Engineer: What surface does this binder cover?

Analyst: Mainly exposed strands of a DUF411 domain-containing protein from Hyphomicrobiales, plus neighbouring helices. All structures and outcomes here come from computation, not experiment.

Engineer: The target is: MNWRQLLLSSAMVALSASAALAQTVEVFKDANCGCCGGWIAHMRQNGFTVAAANVTPERMDQIKAKAGLTEDTSSCHTAFIGGYFVEGHVPAQDVIRLLAERPDAMGLTAPGMPLGSPGMDGAGVEPYEVLLVLDGGRTEVFASH

The starting minibinder is: QYHYYYYYRMSRRQFRRELERYMEFIDERPIREYAREAIEEGEDLELELEDEDALYRFFYRNGRYYLVILPRRRQQ

Predicted starting complex, target first:
Amino acid sequence: MNWRQLLLSSAMVALSASAALAQTVEVFKDANCGCCGGWIAHMRQNGFTVAAANVTPERMDQIKAKAGLTEDTSSCHTAFIGGYFVEGHVPAQDVIRLLAERPDAMGLTAPGMPLGSPGMDGAGVEPYEVLLVLDGGRTEVFASH
Amino acid sequence: QYHYYYYYRMSRRQFRRELERYMEFIDERPIREYAREAIEEGEDLELELEDEDALYRFFYRNGRYYLVILPRRRQQ
Repeated sequence: MNWRQLLLSSAMVALSASAALAQTVEVFKDANCGCCGGWIAHMRQNGFTVAAANVTPERMDQIKAKAGLTEDTSSCHTAFIGGYFVEGHVPAQDVIRLLAERPDAMGLTAPGMPLGSPGMDGAGVEPYEVLLVLDGGRTEVFASH
Repeated sequence: QYHYYYYYRMSRRQFRRELERYMEFIDERPIREYAREAIEEGEDLELELEDEDALYRFFYRNGRYYLVILPRRRQQ
């Protein structure tokens, strides 16, 4: 085996290692939020690593305000990944698309707790939108479910 | 699924060191910054971190620091 083959093997290993780095979703939630736990499980099942912190309601409000979330764009938990917030029960596929497209935005929100969204299984299904939140708080529809 | 877990009480210094080790390789660090503030302020703290080997629960309660390690099953 010559050094050229070792370099090619090292390059292939390096590319594999870079592609294999799991992205971590950092989640702030209330300790007693059962549906938040369901969302976390959904994200893990879709290839994300999760770091979670149980915080007080007061600390949660501070985190949301610092992120630029408002009453109209808020949900039960607030997550961060890739420089974006991900607010509420956003499907993993929408987070994957966000990270692939990397729009000039603050993050995604699925306001409230829509029935049938990830972590809200069992009680039924309703249509809902995932919104892209832009600088200044304007929103656009990112995905419809 | 977890067959067993390890439970450690530790000093504030040991706790901070272990937490920083687990978070060293993560670029985005909102939880790390929150944890530093909570430790400095004596705020109750409960974190759940993970890697391919285990789930790690870091918490501060009643003036004491704990780490619980739940190793993953080796084969699924």

Binder Ile31, in helix 2, hydrogen-bonds through the backbone to target Glu26 and packs against Glu26, Phe28 and Ala51 to Ala53. Does valine in its place bind better or worse?

Analyst: Worse; predicted binding drops. No reliable pose emerges, perhaps because valine underfills this patch.

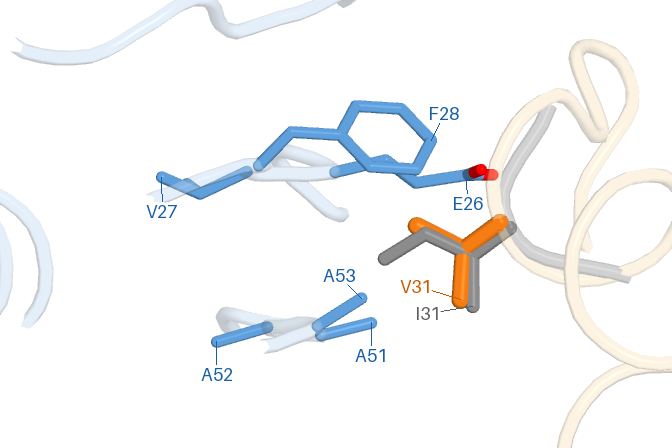
Valine in place of Ile31 near target Glu26, Phe28 and Ala51 to Ala53, with the old side chain gray, the new orange and the target blue. In every panel, a dashed line is a polar contact in that particular model; the text counts only contacts that most of the models share.

Engineer: Binder Glu43 salt-bridges target Arg59, while binder Glu48 pairs with Arg44 and Ala52's backbone. Do aspartate in place of Glu43 and alanine in place of Glu48 reduce binding?

Analyst: Yes, sharply, in the prediction. The pose becomes uncertain. Shortening one acid and removing another may disrupt both salt bridges, but their effects are inseparable.

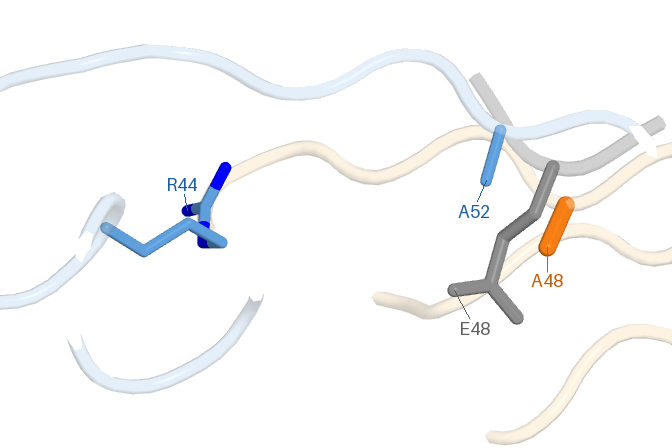
Alanine in place of Glu48, with target Arg44 and Ala52.

Engineer: Binder Glu46, in strand 2, makes backbone and side-chain contacts with target Asn54. Predict the consequence of aspartate there.

Analyst: Probably stronger engagement, so this becomes the baseline. The Asn54 contacts persist. Binder Glu48 trades target Arg44 for Lys29 and Asn54, while binder Glu41 loses Arg59. The shorter acid may let its neighbours settle more favorably.

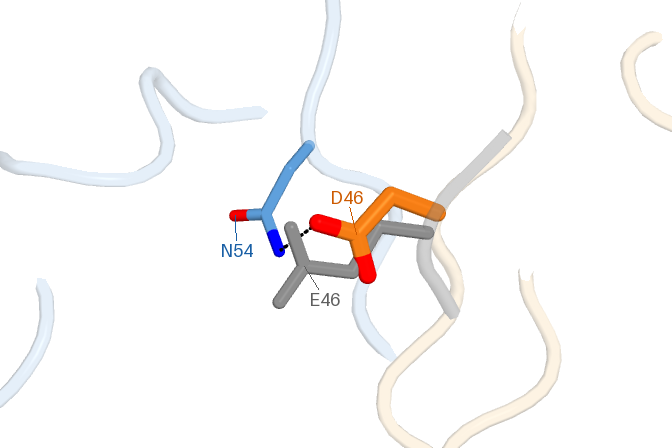
Aspartate in place of Glu46, with target Asn54.

Engineer: Binder Leu47 rests against target Ala53. Would tyrosine in its place keep, gain or lose binding?

Analyst: It is likely to lose a great deal. No dependable pose results; the ring may be too bulky between the paired strands.

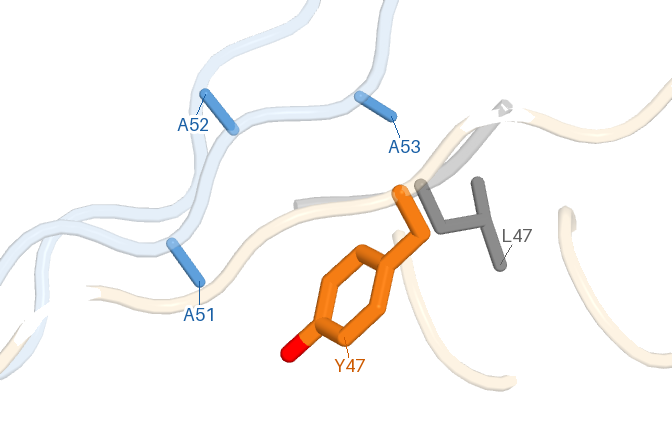
Tyrosine in place of Leu47, with target Ala51 to Ala53.

Engineer: Binder Glu28, in a loop, touches target Glu26 and hydrogen-bonds to Gly82's backbone. Is glycine there better or worse?

Analyst: Far worse, by prediction, and the placement is uncertain. Glycine probably sacrifices packing and loosens the loop.

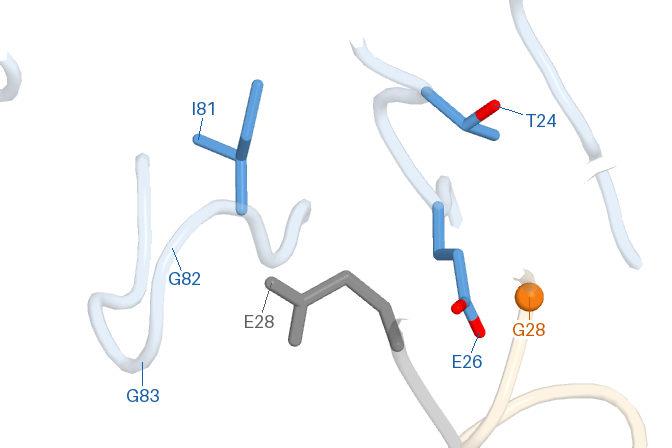
Glycine in place of Glu28, laid onto the earlier pose, near target Glu26 and Gly82.

Engineer: Binder Glu37, in helix 2, salt-bridges target Arg59. Does isoleucine in its place reduce binding?

Analyst: Yes, predicted binding falls steeply. Isoleucine makes no lasting contact, presumably because it cannot pair with the arginine's charge.

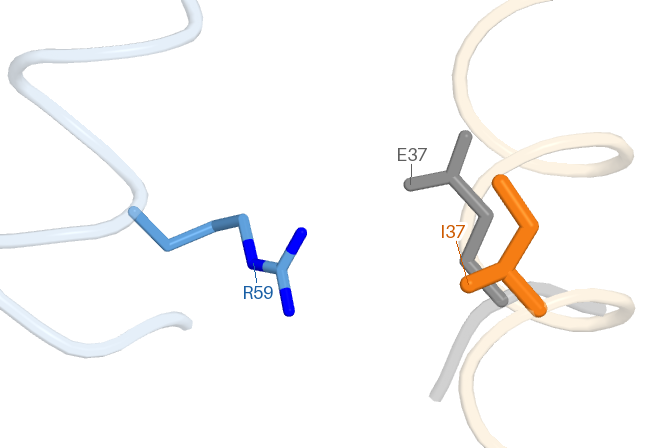
Isoleucine in place of Glu37, with target Arg59.

Engineer: What follows from leucine in place of binder Glu28, which contacts target Glu26 and Gly82?

Analyst: Probably stronger engagement, and it joins Asp46 in the baseline. Leucine packs against target Thr24, Glu26 and Ala51. Binder Pro30 gains Glu26, and binder Glu33 pairs with Lys66. Keeping bulk while removing a negative charge beside Glu26 plausibly helps.

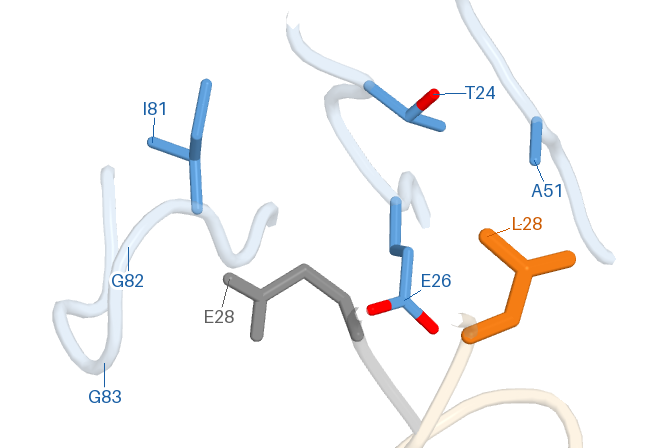
Leucine in place of Glu28, with target Thr24, Glu26, Ala51 and Gly82.

Engineer: Binder Leu49, in strand 2, lies against target Ala51. Would isoleucine there keep, gain or lose binding?

Analyst: A large loss is likely. It still touches Ala51, but the pose shifts, separating binder Ile26 from target Thr24, Arg29 from Glu26, and Glu48 from Lys29. Branching nearer the backbone may disturb the fit.

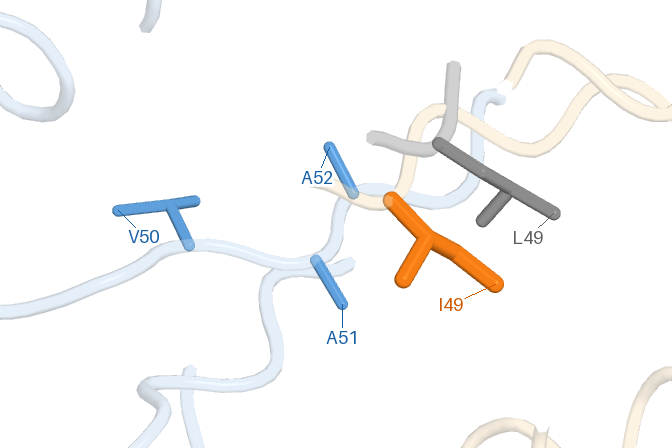
Isoleucine in place of Leu49, with target Val50 to Ala52.

Engineer: Is glutamine in place of binder Ile31, over target Glu26, Phe28 and the alanines, better or worse?

Analyst: Far worse; predicted binding drops and no trustworthy pose remains. A polar amide probably suits this largely nonpolar patch poorly.

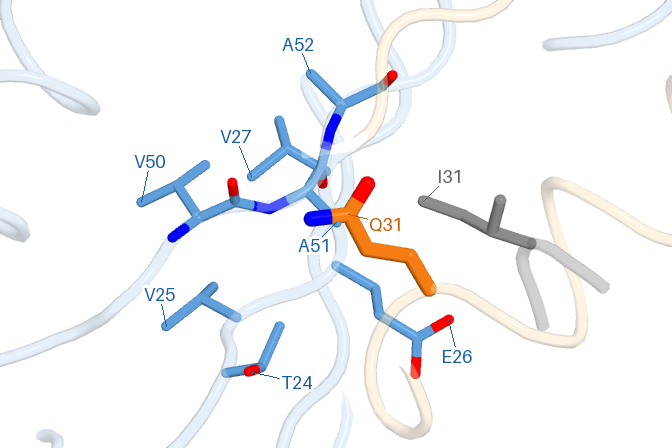
Glutamine in place of Ile31, laid onto the earlier pose, near target Glu26, Ala51 and Ala52.

Engineer: Binder Glu50 salt-bridges target Arg44, touches Thr49 and hydrogen-bonds to Val50's backbone. Does tryptophan there reduce binding?

Analyst: Yes, greatly, as modelled. The ring touches target Ile40, Arg44 and Val50 to Ala52, but the salt bridge disappears and binder Arg72 approaches Arg44. Extra packing apparently cannot offset the poorer charge match.

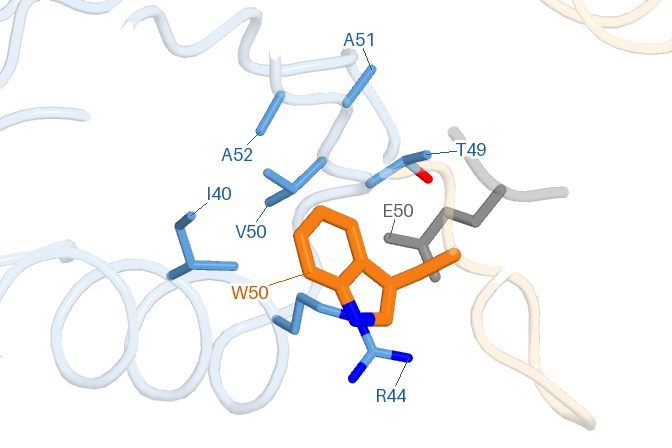
Tryptophan in place of Glu50, with target Ile40, Arg44 and Thr49 to Ala52.

Engineer: Binder Gln75, in the tail, has no stable target contact. Predict the effect of asparagine in its place.

Analyst: Probably no change in engagement. The pose shifts, but asparagine also lacks steady contact. The baseline stays.

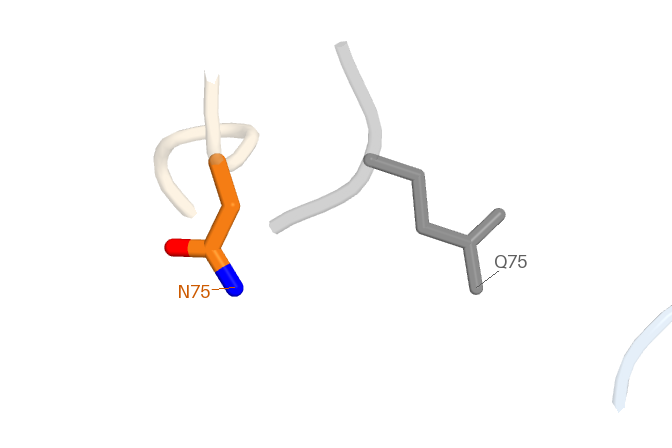
Asparagine in place of Gln75, with the old binder laid onto the new pose and no target residue nearby.

Engineer: Would phenylalanine in place of binder Ile31, against target Phe28 and the alanines, keep, gain or lose binding?

Analyst: It is likely to lose heavily, with no convincing pose. Since smaller, polar and larger replacements all fare worse, isoleucine's shape seems to matter alongside its hydrophobicity.

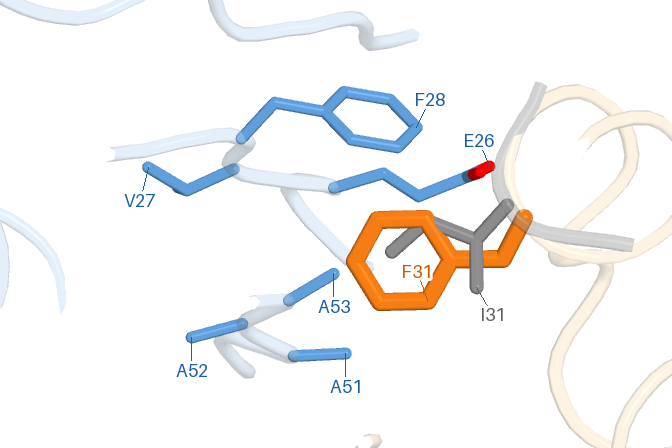
Phenylalanine in place of Ile31, with target Glu26, Phe28 and Ala51 to Ala53.

Engineer: Binder Arg29 makes a backbone hydrogen bond to target Glu26; binder Pro30 contacts Glu26, Phe28 and Phe80. Are proline in place of Arg29 and histidine in place of Pro30 better or worse?

Analyst: Better; predicted binding improves, and both enter the baseline. The pose shifts. Pro29 only grazes Glu26, while His30 keeps the packing and hydrogen-bonds to Glu26 through backbone and side chain. Proline may stabilize the helix start while histidine supplies donors, though neither replacement is isolated.

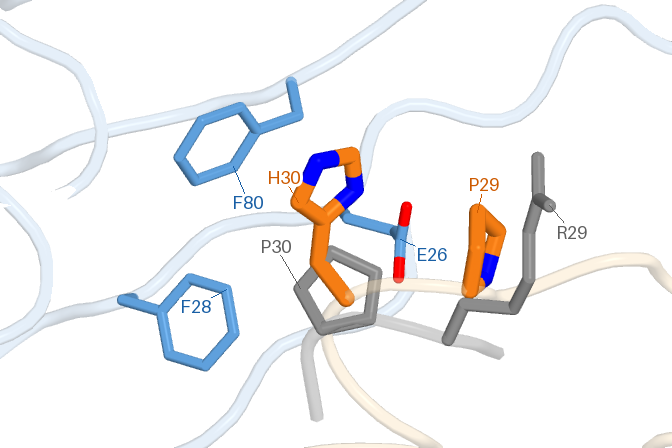
Proline in place of Arg29 and histidine in place of Pro30, with target Glu26, Phe28 and Phe80.

Engineer: Binder Glu37 pairs with target Arg59, and binder Leu49 touches Ala51. Do aspartate in place of Glu37 and isoleucine in place of Leu49 reduce binding?

Analyst: Yes, a reduction is predicted. Aspartate scarcely reaches Arg59. Isoleucine retains Ala51, but the pose moves and binder Glu48 loses target Lys29 and Asn54. Either replacement could contribute.

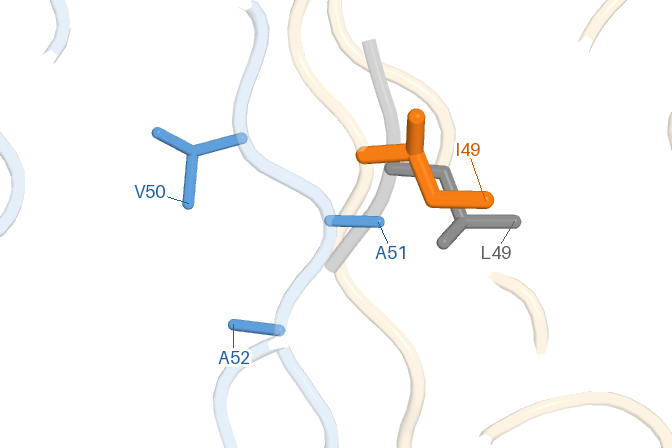
Isoleucine in place of Leu49, with target Val50 to Ala52.

Engineer: Binder Ile39, in helix 2, has no persistent target contact. What would leucine there do?

Analyst: Probably leave engagement unchanged, so the baseline stands. Leucine makes no steady contact either, although binder Glu33 loses target Lys66.

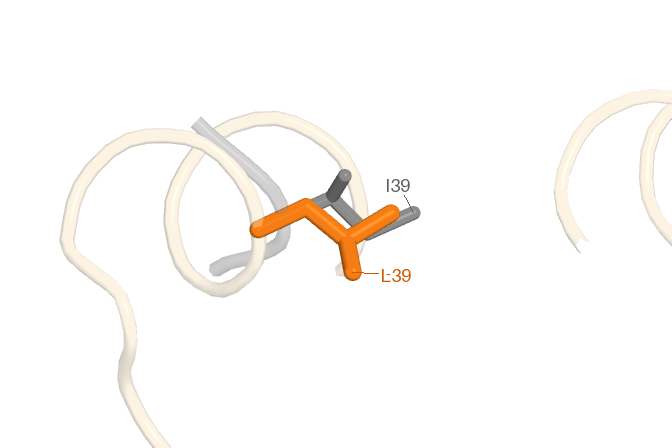
Leucine in place of Ile39, with no target residue nearby.

Engineer: Binder Leu47 and Leu49 touch target Ala53 and Ala51. Would isoleucine in place of both keep, gain or lose binding?

Analyst: This variant is likely to lose binding. Ile49 keeps Ala51, but Ile47 only brushes Ala52 and Ala53, and binder Glu48 again loses Lys29 and Asn54. Altered branching may unsettle the strand, with each replacement's share unknown.

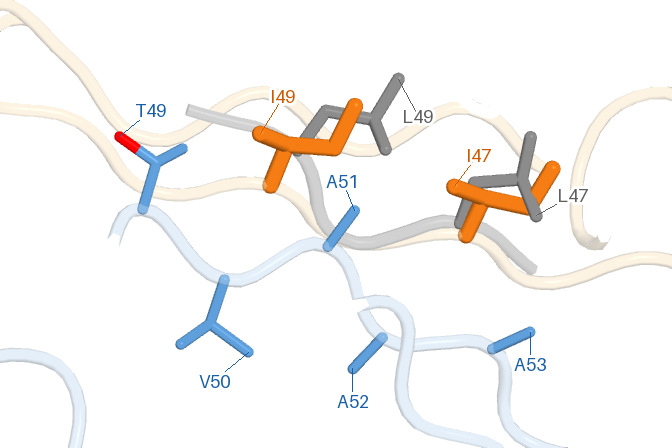
Isoleucine in place of Leu47 and Leu49, with target Thr49 to Ala53.

Engineer: Which design comes out best?

Analyst: The one carrying Leu28, Pro29, His30 and Asp46, predicted to bind far better than the start: QYHYYYYYRMSRRQFRRELERYMEFIDLPHIREYAREAIEEGEDLDLELEDEDALYRFFYRNGRYYLVILPRRRQQ

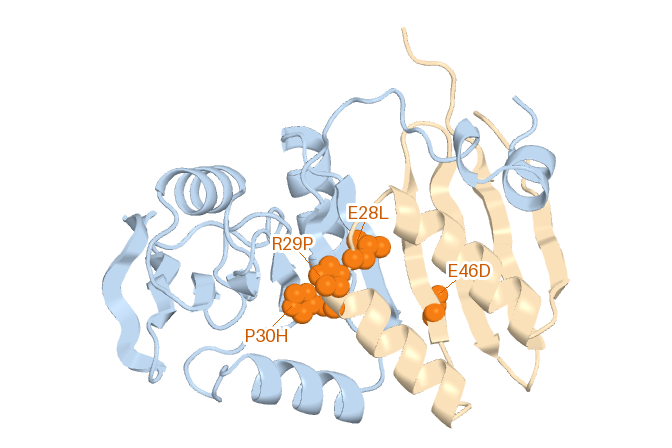
The final complex, with the target pale blue, the binder pale orange and the changed side chains as orange spheres.

Engineer: What does this target want from a binder?

Analyst: The predictions favor closely fitted nonpolar side chains over target Phe28 and Ala51 to Ala53: binder Ile31, Leu47 and Leu49, with Leu28 alongside. Target Glu26 suits hydrogen-bond donors, as offered by binder His30 paired with Pro29. Around these, acids are favored: binder Glu37 for target Arg59, Glu48 for Lys29, Glu50 for Arg44, and the shorter Asp46 beside Asn54. Binder Tyr34 and the contacts with target Trp3, Arg4 and Leu7 also form part of the interface, but remain untested.

The predictions argue against reshaping binder Ile31 or the strand leucines, putting glycine at position 28, or trading the acids that face arginines for hydrophobic residues.